Swapping side chains on a nanobody against an E. coli peptidase

The surface our binder covers is a patch of helix and adjoining loop, rich in charged side chains and carrying an exposed proline. It belongs to a DUF1796 family putative cysteine peptidase from Escherichia coli. All structures and binding effects here are computed predictions, not measurements.

The target: MSSKLLLPANEYDFIASIGKKCQPAGRLKRMGFRTSSGPFDWFASQKLPEVTKIIQKGCDHLFLPENIKINGRFKNCIDITDTATGFRSIHDILIDDYEKQGIEVCLFNMMKKIKARRKRFIEKINESERVLLVRLNAERDAVYKLRSVLDKKFPTTKIDLLIFKERKGEDLCNIDFDMPDTT

The starting nanobody: QVQLVESGGGLVQAGGSLRLSCAASGRTESIYTMGWFRQAPGKERDIVAAINTKNGRTYYADSVKGRFTISRDNAKNTVYLQMNSLKPEDTAVYYCNAKLDFGEEGEDDESWGQGTQVTVSS

Co-folded model of the target and the binder:
């Protein structure tokens, strides 16, 4: 981890996590990088193809009330899964709000925030010269698909991908860099 | 919805120049990139050049670097492709393209013009 993390953080205008779960954002903070909250940082149980779809097409299909499974509680929030996409939210809906307002109002307010985060994420990529996107675990084909979508959608931004791989009991993982100039 | 209208194609001798224009209308606030693609008969549509509509950053395919210049006018919503030192290999239908972000599922994430023919004779 530490010796492999000599990435020149000041070469990137924007650094963000694209999942899985919140772990990539935490790893970046431990490495000393500044990151912005994106639409993927705090969702658990997400697959890279679904992340790619949200980048490509938006998020109006997420967390529709008819697809919600309430799993229980996590700290002061409710734990829910979107059964259509597999996305899981454990940090977004306060129990107090759920009890006072009901699930549909809470989802509407949550989705307003998620849509705003996605819009800002797309805007930050477009306004940046060089971007680093970081992911914990991904299938190779899904990474190639993501690479293709990013290149097509953002031809004027240089986007590097950093894929952490995590193995049981250690941080000694193969790291896939999609970076033309790594230090 | 965004509509794109191209102009400026035609026949030109090798070594000559053409300037393509593309005017965008409709929900143009949703556009974050405009560009040009080209398609020769029997080939796939390939990117030629792109310009970021917010900050002016450009991209060029290797095959046109130094010969083509993409630009955007002060009135906004119109992009140009100045094509210099044209070669027979540049012969293609050129399409204007806009990348869109409406944020809603089911809406197109890009818009295309009708295409304009560029023919470069030797």
């Amino acid at each position: 981890m530490s010796s492999k993390l000599l990435l020149p953080a000041n070469e990137y205008d924007f650094i963000a996590s694209i999942g899985k779960k919140c772990q990539p954002a935490g790893r970046l903070k431990r490495m000393g990088f500044r990151t912005s909250s994106g639409p993927f940082d705090w969702f658990a149980s997400q697959k890279l193809p679904e992340v790619t779809k949200i980048i490509q097409k938006g998020c109006d299909h997420l967390f529709l009330p008819e697809n919600i499974k309430i799993n229980g509680r996590f700290k002061n929030c409710i734990d829910i899964t979107d059964t259509a996409t597999g996305f899981r939210s454990i940090h977004d809906i306060l129990i107090d709000d759920y009890e006072k307002q009901g699930i549909e109002v809470c989802l509407f307010n949550m989705m307003k925030k998620i849509k705003a985060r996605r819009k800002r994420f797309i805007e930050k990529i477009n306004e940046s010269e060089r971007v680093l996107l970081v992911r914990l675990n991904a299938e190779r084909d899904a990474v190639y698909k993501l690479r293709s979508v990013l290149d097509k959608k953002f031809p004027t931004t240089k986007i590097d991908l950093l894929i952490f791989k995590e193995r049981k009991g250690e941080d000694l993982c193969n790291i896939d860099f999609d970076m033309p100039d790594t230090t | 919805q965004v509509q794109l209208v191209e102009s400026g194609g035609g026949l030109v001798q090798a070594g000559g120049s053409l300037r393509l224009s593309c005017a965008a209308s409709g929900r143009t606030e949703s556009i974050y990139t405009m560009g040009w693609f080209r398609q020769a008969p029997g080939k796939e549509r390939d990117i030629v050049a792109a310009i970021n509509t917010k900050n002016g950053r450009t991209y060029y395919a290797d095959s046109v670097k130094g010969r083509f210049t993409i630009s955007r006018d002060n009135a906004k919503n119109t992009v140009y492709l100045q094509m210099n030192s044209l070669k027979p290999e540049d012969t293609a239908v050129y399409y204007c393209n806009a990348k869109l972000d409406f944020g809603e599922e089911g809406e197109d994430d890009e818009s295309w013009g009708q295409g304009t023919q560029v023919t470069v004779s030797s």

Numbering runs sequentially along each chain rather than by an antibody scheme. The binder's CDR1 and CDR2 loops lie around the target's Asn126 and Pro155, while CDR3 reaches Lys152, Arg118 and Asp60. Each trial is made on, and compared with, the template: the best design so far.

Problem: True or false: Thr33→Tyr/Glu105→Thr would cost the nanobody some binding.

Solution: True, much predicted binding is lost. In the template, Thr33 of CDR1 rests on the target's Pro155, and Glu105 of CDR3 on its His61. The variant cannot be placed reliably. Tyrosine may crowd the proline, but either swap could be responsible.

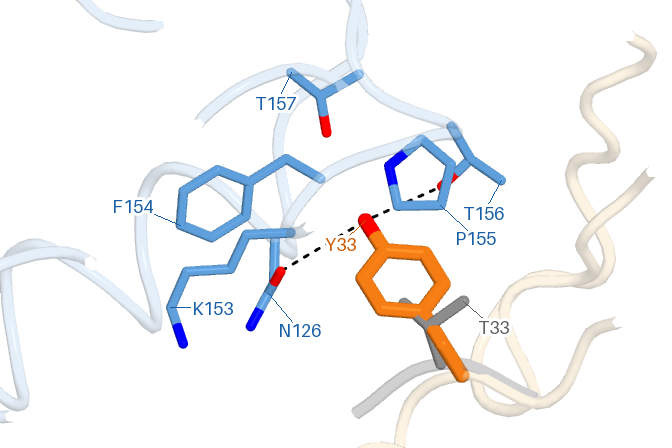
Thr33→Tyr near the target's Pro155, with the old side chain gray, the new one orange and target residues blue. Only one of the repeated predictions is pictured each time, with dashes for its possible hydrogen bonds; the text counts only contacts that most of the models share.

Problem: Suppose we make Glu104→Tyr. Would that be an upgrade?

Solution: No, the prediction is more of a wash. This CDR3 glutamate lies against the target's Asp60, acid beside acid. Tyrosine keeps the contact without the charge, so the repulsion apparently costs little.

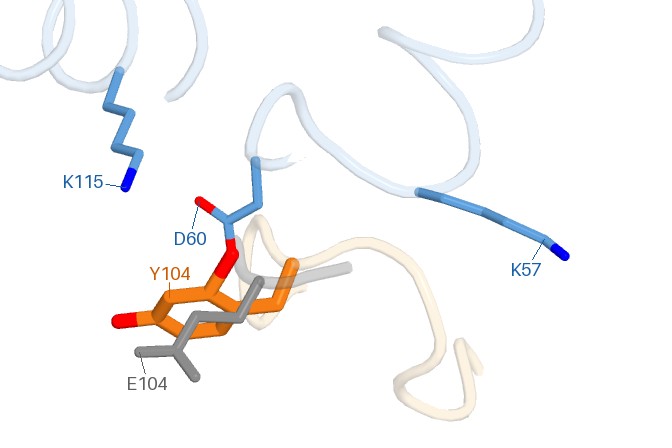
Glu104→Tyr with the target's Lys57, Asp60 and Lys115.

Problem: Does Asn52→Arg/Glu105→Gln disrupt association with the target?

Solution: Yes, modelled association is disrupted. Asn52 in CDR2 hydrogen-bonds to the target's Asn126 backbone and touches Thr156, while the binder's Glu105 meets His61. No trustworthy arrangement emerges afterwards. Arginine may be too long for this spot, though the swaps cannot be separated.

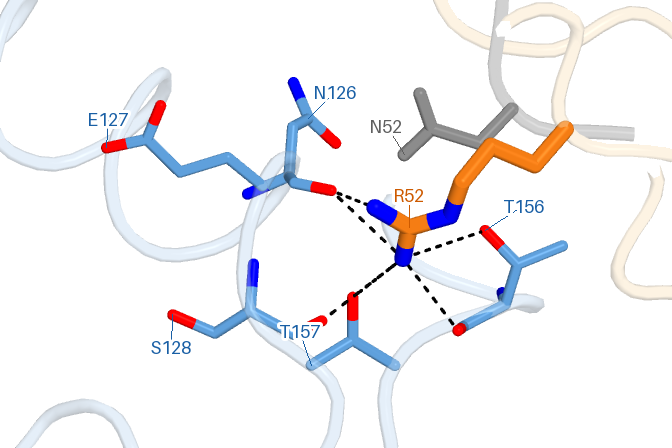
Asn52→Arg with the target's Asn126 and Thr156.

Problem: True or false: Ile51→Asn/Arg57→Gln would weaken binding.

Solution: True, computed binding drops. In CDR2, position 51 only grazes the target either way. Arg57 bonds to the target's Ser128 backbone and lies along Glu129 and Thr156; the shorter glutamine engages only Glu129. The binder's Asp101 also loses its salt bridge to Arg118. Lost reach is one possible cause, a disturbed loop another.

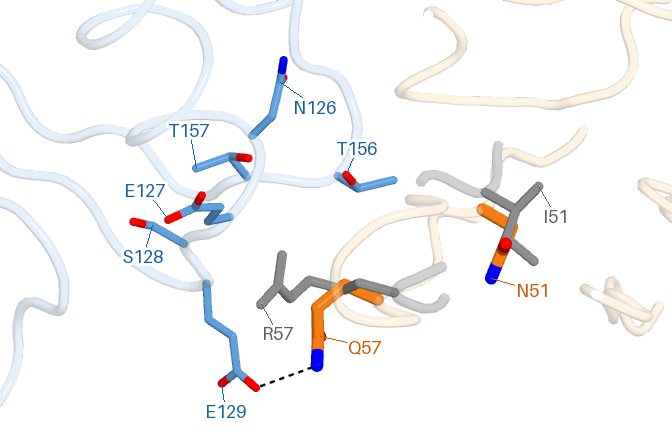
Ile51→Asn/Arg57→Gln with the target's Ser128, Glu129 and Thr156.

Problem: Suppose someone swaps in Ile51→Pro. Is that an upgrade?

Solution: No, a large predicted downgrade. Isoleucine merely brushes the target's Thr156, yet the variant finds no convincing placement. Proline restricts the backbone and removes an amide hydrogen, so it probably distorts the base of CDR2.

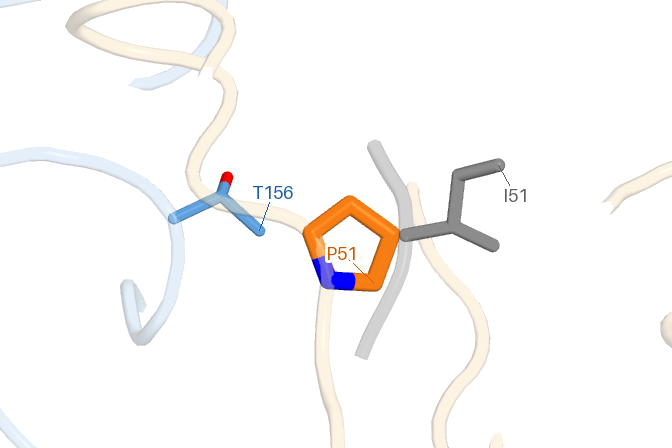
Ile51→Pro laid onto the template's pose, near the target's Thr156.

Problem: Does Asp101→Glu/Gly103→Arg disrupt association?

Solution: No, predicted association is essentially unaffected. In CDR3, Asp101 pairs with the target's Arg118; glutamate instead approaches the like-charged Glu123. Gly103 only skims the surface, and arginine finds no lasting partner. The salt bridge seems dispensable.

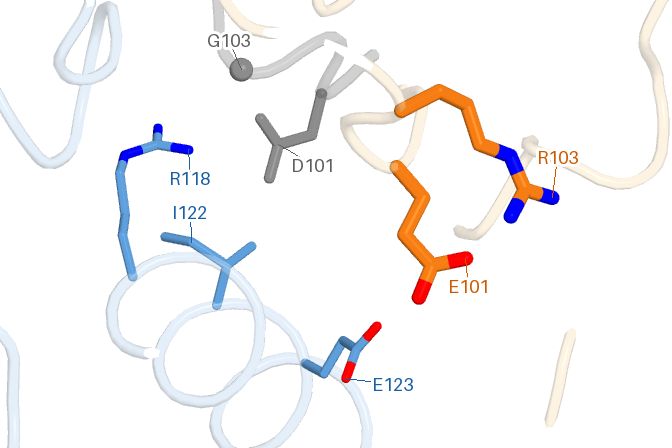
Asp101→Glu/Gly103→Arg with the target's Arg118, Ile122 and Glu123.

Problem: True or false: Tyr32→Asn would cost some binding.

Solution: False; modelled binding is retained. This CDR1 ring covers the target's Asn126, Lys153 and Phe154 and hydrogen-bonds to Lys153. Asparagine keeps only Asn126, now with a hydrogen bond. A new salt bridge from the binder's Asp109 to Lys153 may compensate.

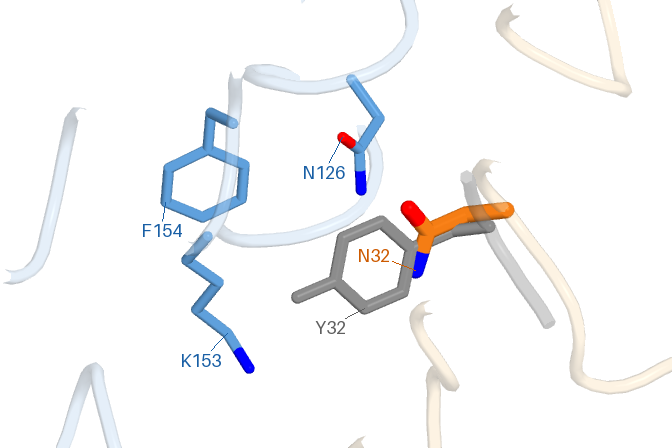
Tyr32→Asn with the target's Asn126, Lys153 and Phe154.

Problem: Suppose we try Lys99→Asp. Would binding improve?

Solution: No, it is predicted to fall sharply. Lys99 in CDR3 hydrogen-bonds to the target's Lys152 backbone, and the variant has no dependable pose. A short, negative side chain may be poorly accommodated near backbone oxygens.

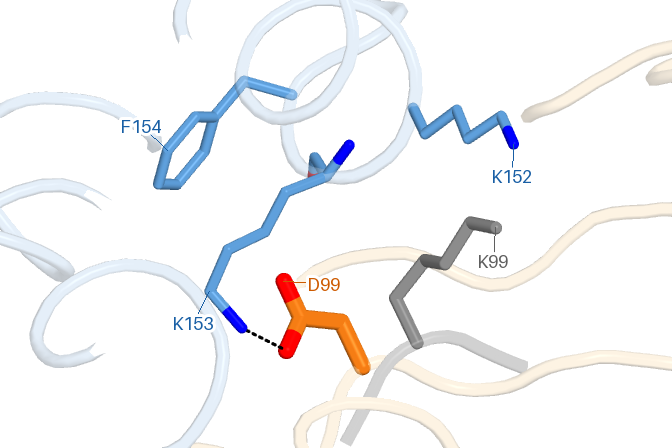
Lys99→Asp with the target's Lys152, Lys153 and Phe154.

Problem: Does Asp101→Leu disrupt association?

Solution: No, computed association is promoted. The salt bridge to the target's Arg118 goes, the binder shifts, and leucine settles against Lys119, Ile122 and Glu123. This helix apparently suits a hydrophobic partner, which can touch both the isoleucine and the carbon stems of its charged neighbours. The variant becomes the template.

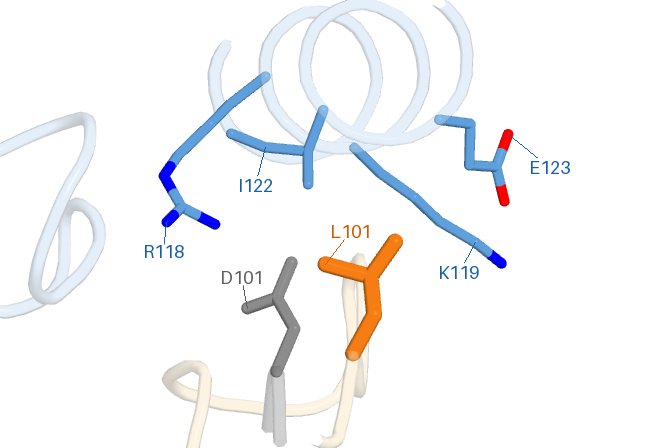
Asp101→Leu with the target's Arg118, Lys119, Ile122 and Glu123.

Problem: True or false: Ala50→Ser would sacrifice some binding.

Solution: False; predicted binding holds about level. Either small side chain at this CDR2 position rests on the target's Pro155, and the hydroxyl adds no evident bond. The template keeps alanine.

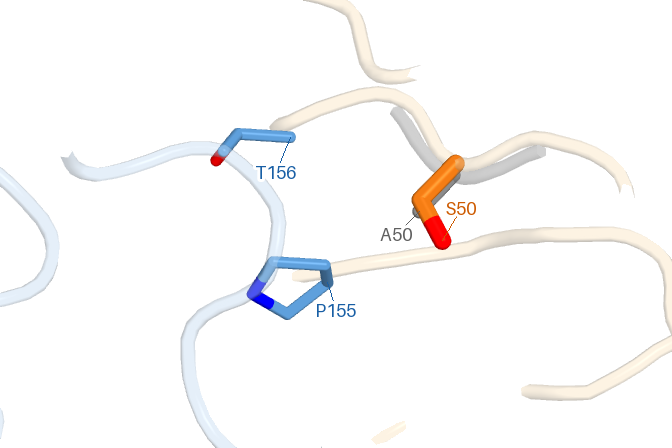
Ala50→Ser with the target's Pro155 and Thr156.

Problem: Suppose someone introduces Lys99→Leu. Is that an upgrade?

Solution: No, it is computed to be a wash. Leucine loses the bond to the target's Lys152 backbone but still leans on Lys153. Positive charge thus seems unnecessary, and aspartate's earlier trouble more likely reflects its negative charge or poor packing.

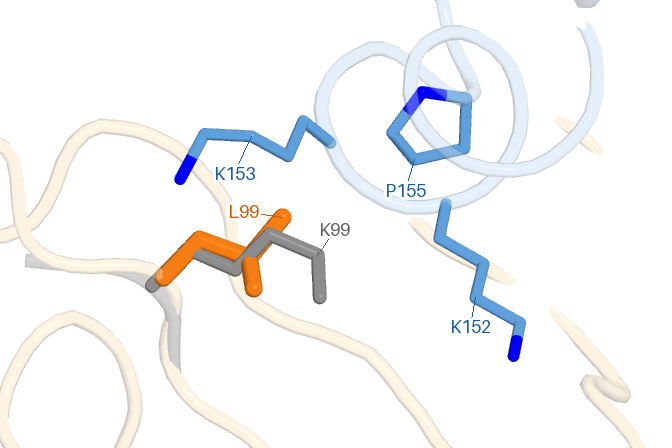
Lys99→Leu with the target's Lys152, Lys153 and Pro155.

Problem: Does Leu101→Trp interfere with association?

Solution: Yes, predicted association weakens. Tryptophan meets the same target residues as leucine, Lys119, Ile122 and Glu123, so the contacts alone do not explain it. Perhaps the broad, rigid ring fits the helix less well.

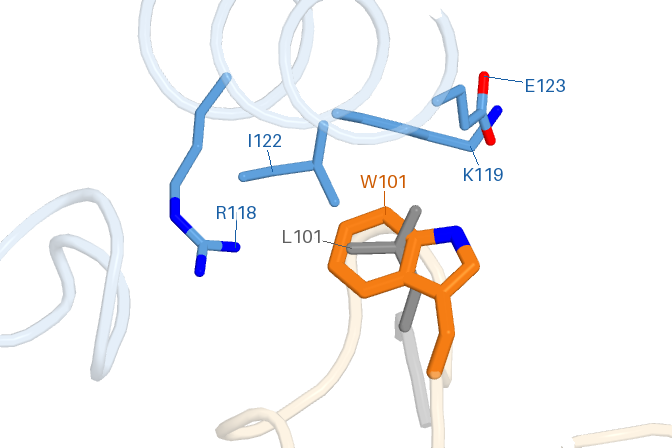
Leu101→Trp with the target's Lys119, Ile122 and Glu123.

Problem: True or false: Tyr32→Phe/Tyr59→Glu would cost some binding.

Solution: True, modelled binding is lost. The binder shifts, and position 32, touching only the target's Asn126 in this template, adds Lys153 and Phe154. In CDR2, position 59 keeps the target's Thr156 but loses Pro155. Aromatic rings pack well against proline, making that loss a plausible but unproven cause.

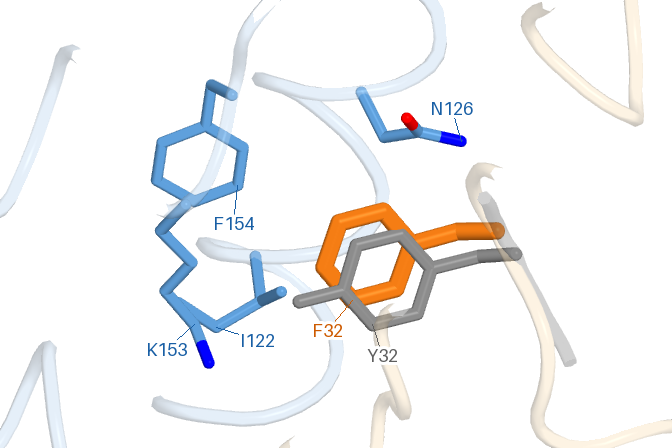
Tyr32→Phe with the target's Asn126, Lys153 and Phe154.

Problem: Suppose we make Asp108→Ala. Would that be a step up?

Solution: No, expected binding hardly moves. In the template, this CDR3 aspartate forms salt bridges with the target's Arg118 and Lys153; alanine makes no persistent contact. Such bridges may earn little because water solvates the separated charges well.

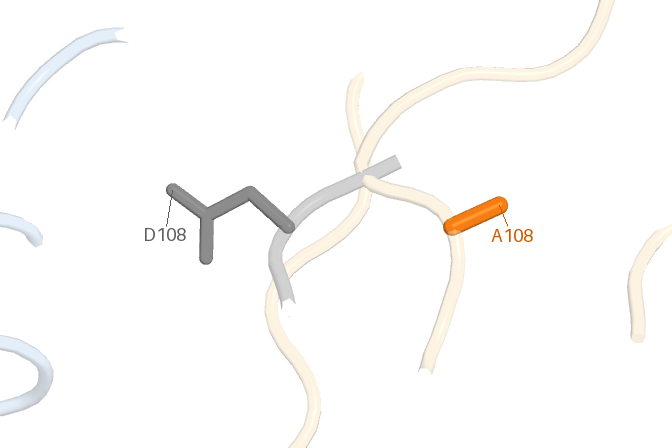
Asp108→Ala, with the template laid onto the variant's pose and no target residue near enough to draw.

Problem: Does Tyr32→Trp/Gly106→Tyr disrupt association?

Solution: No, modelled association is about the same. Tryptophan sits on the target's Asn126 as tyrosine does, while position 106 in CDR3 goes from brushing the target's Asp60 to resting on Lys115. The added bulk brings no apparent benefit, and the template stands.

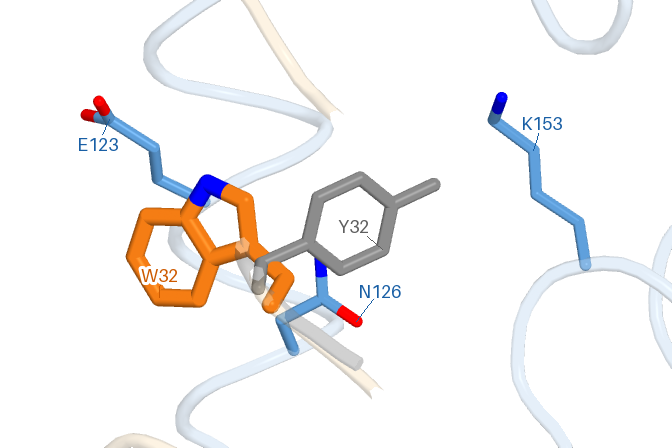
Tyr32→Trp with the target's Glu123, Asn126 and Lys153.

Problem: True or false: Asn55→Tyr/Gly103→Pro would cost some binding.

Solution: False; the nanobody gains predicted binding. Asn55 in CDR2 scarcely reaches the target's Asn126 and Glu127, whereas tyrosine lies against both. The binder shifts, and its Arg57 gains bonds to their backbones, although Asn52 loses its backbone bond and some packing on the target's Pro155 goes. Position 103 gives up a faint touch on the target's Lys119, but proline may stiffen CDR3. Either swap could be helping, and both enter the template.

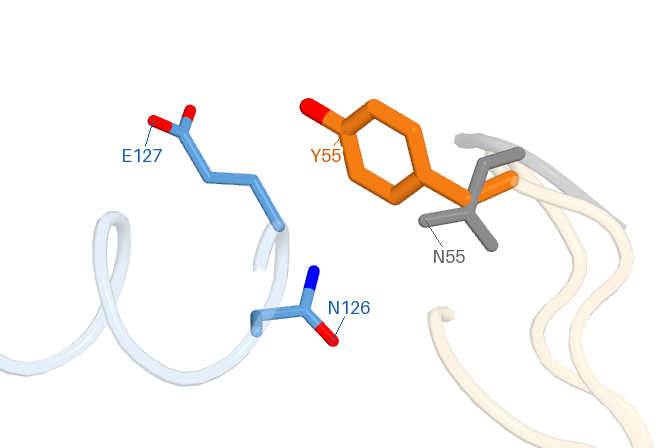
Asn55→Tyr with the target's Asn126 and Glu127.

Problem: Suppose someone swaps in Tyr32→Arg. Is that an upgrade?

Solution: No, a large predicted downgrade. Tyrosine now lies against the target's Asn126 and Lys153, bonding to the latter's backbone; the variant cannot be positioned with confidence. Since earlier templates tolerate asparagine and tryptophan, positive charge beside Lys153 is a likelier cause than loss of the tyrosine.

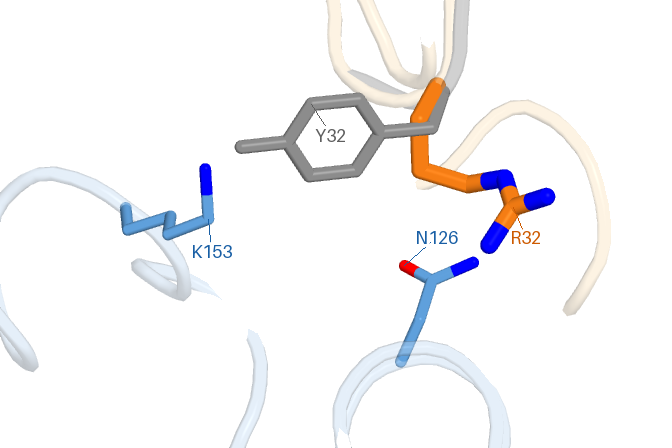
Tyr32→Arg laid onto the template's pose, with the target's Asn126 and Lys153.

The best design overall carries Asn55→Tyr/Asp101→Leu/Gly103→Pro. It is predicted to bind far better than the starting nanobody, with a confidently modelled interface.

Its sequence: QVQLVESGGGLVQAGGSLRLSCAASGRTESIYTMGWFRQAPGKERDIVAAINTKYGRTYYADSVKGRFTISRDNAKNTVYLQMNSLKPEDTAVYYCNAKLLFPEEGEDDESWGQGTQVTVSS

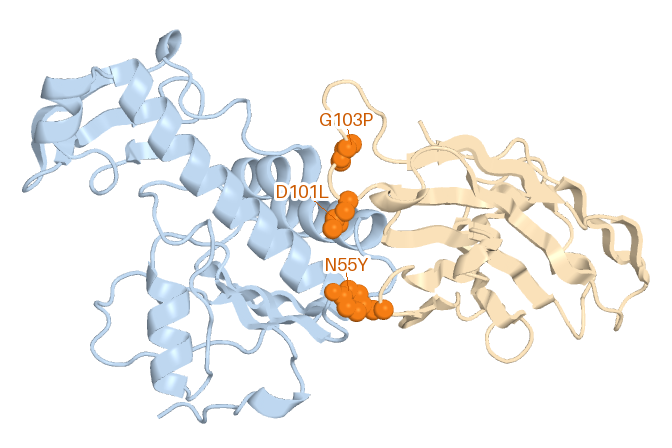
The final complex, target pale blue and binder pale orange, with the side chains from Asn55→Tyr/Asp101→Leu/Gly103→Pro as orange spheres.

What, then, does this target want? The predictions favor hydrophobic cover for its helix around Ile122: a medium-sized leucine at binder position 101, alongside Phe102. Along the target's Asn126 to Glu129, they favor a CDR2 with compact Asn52, far-reaching Arg57 bonding to backbone, and aromatic Tyr55, whose benefit is seen only together with Pro103. The binder's small Thr33 and Ala50 meet the target's Pro155, and its Tyr59 covers Thr156, though the evidence for keeping 33, 52, 57 and 59 comes from paired swaps. Position 32 accepts several neutral side chains, and 99 accepts lysine or leucine.

The predictions disfavor arginine at binder position 32, aspartate at 99, proline at 51 and tryptophan at 101. Charged as this surface is, they favor well-fitted packing over preserving the salt bridges at 101 and 108.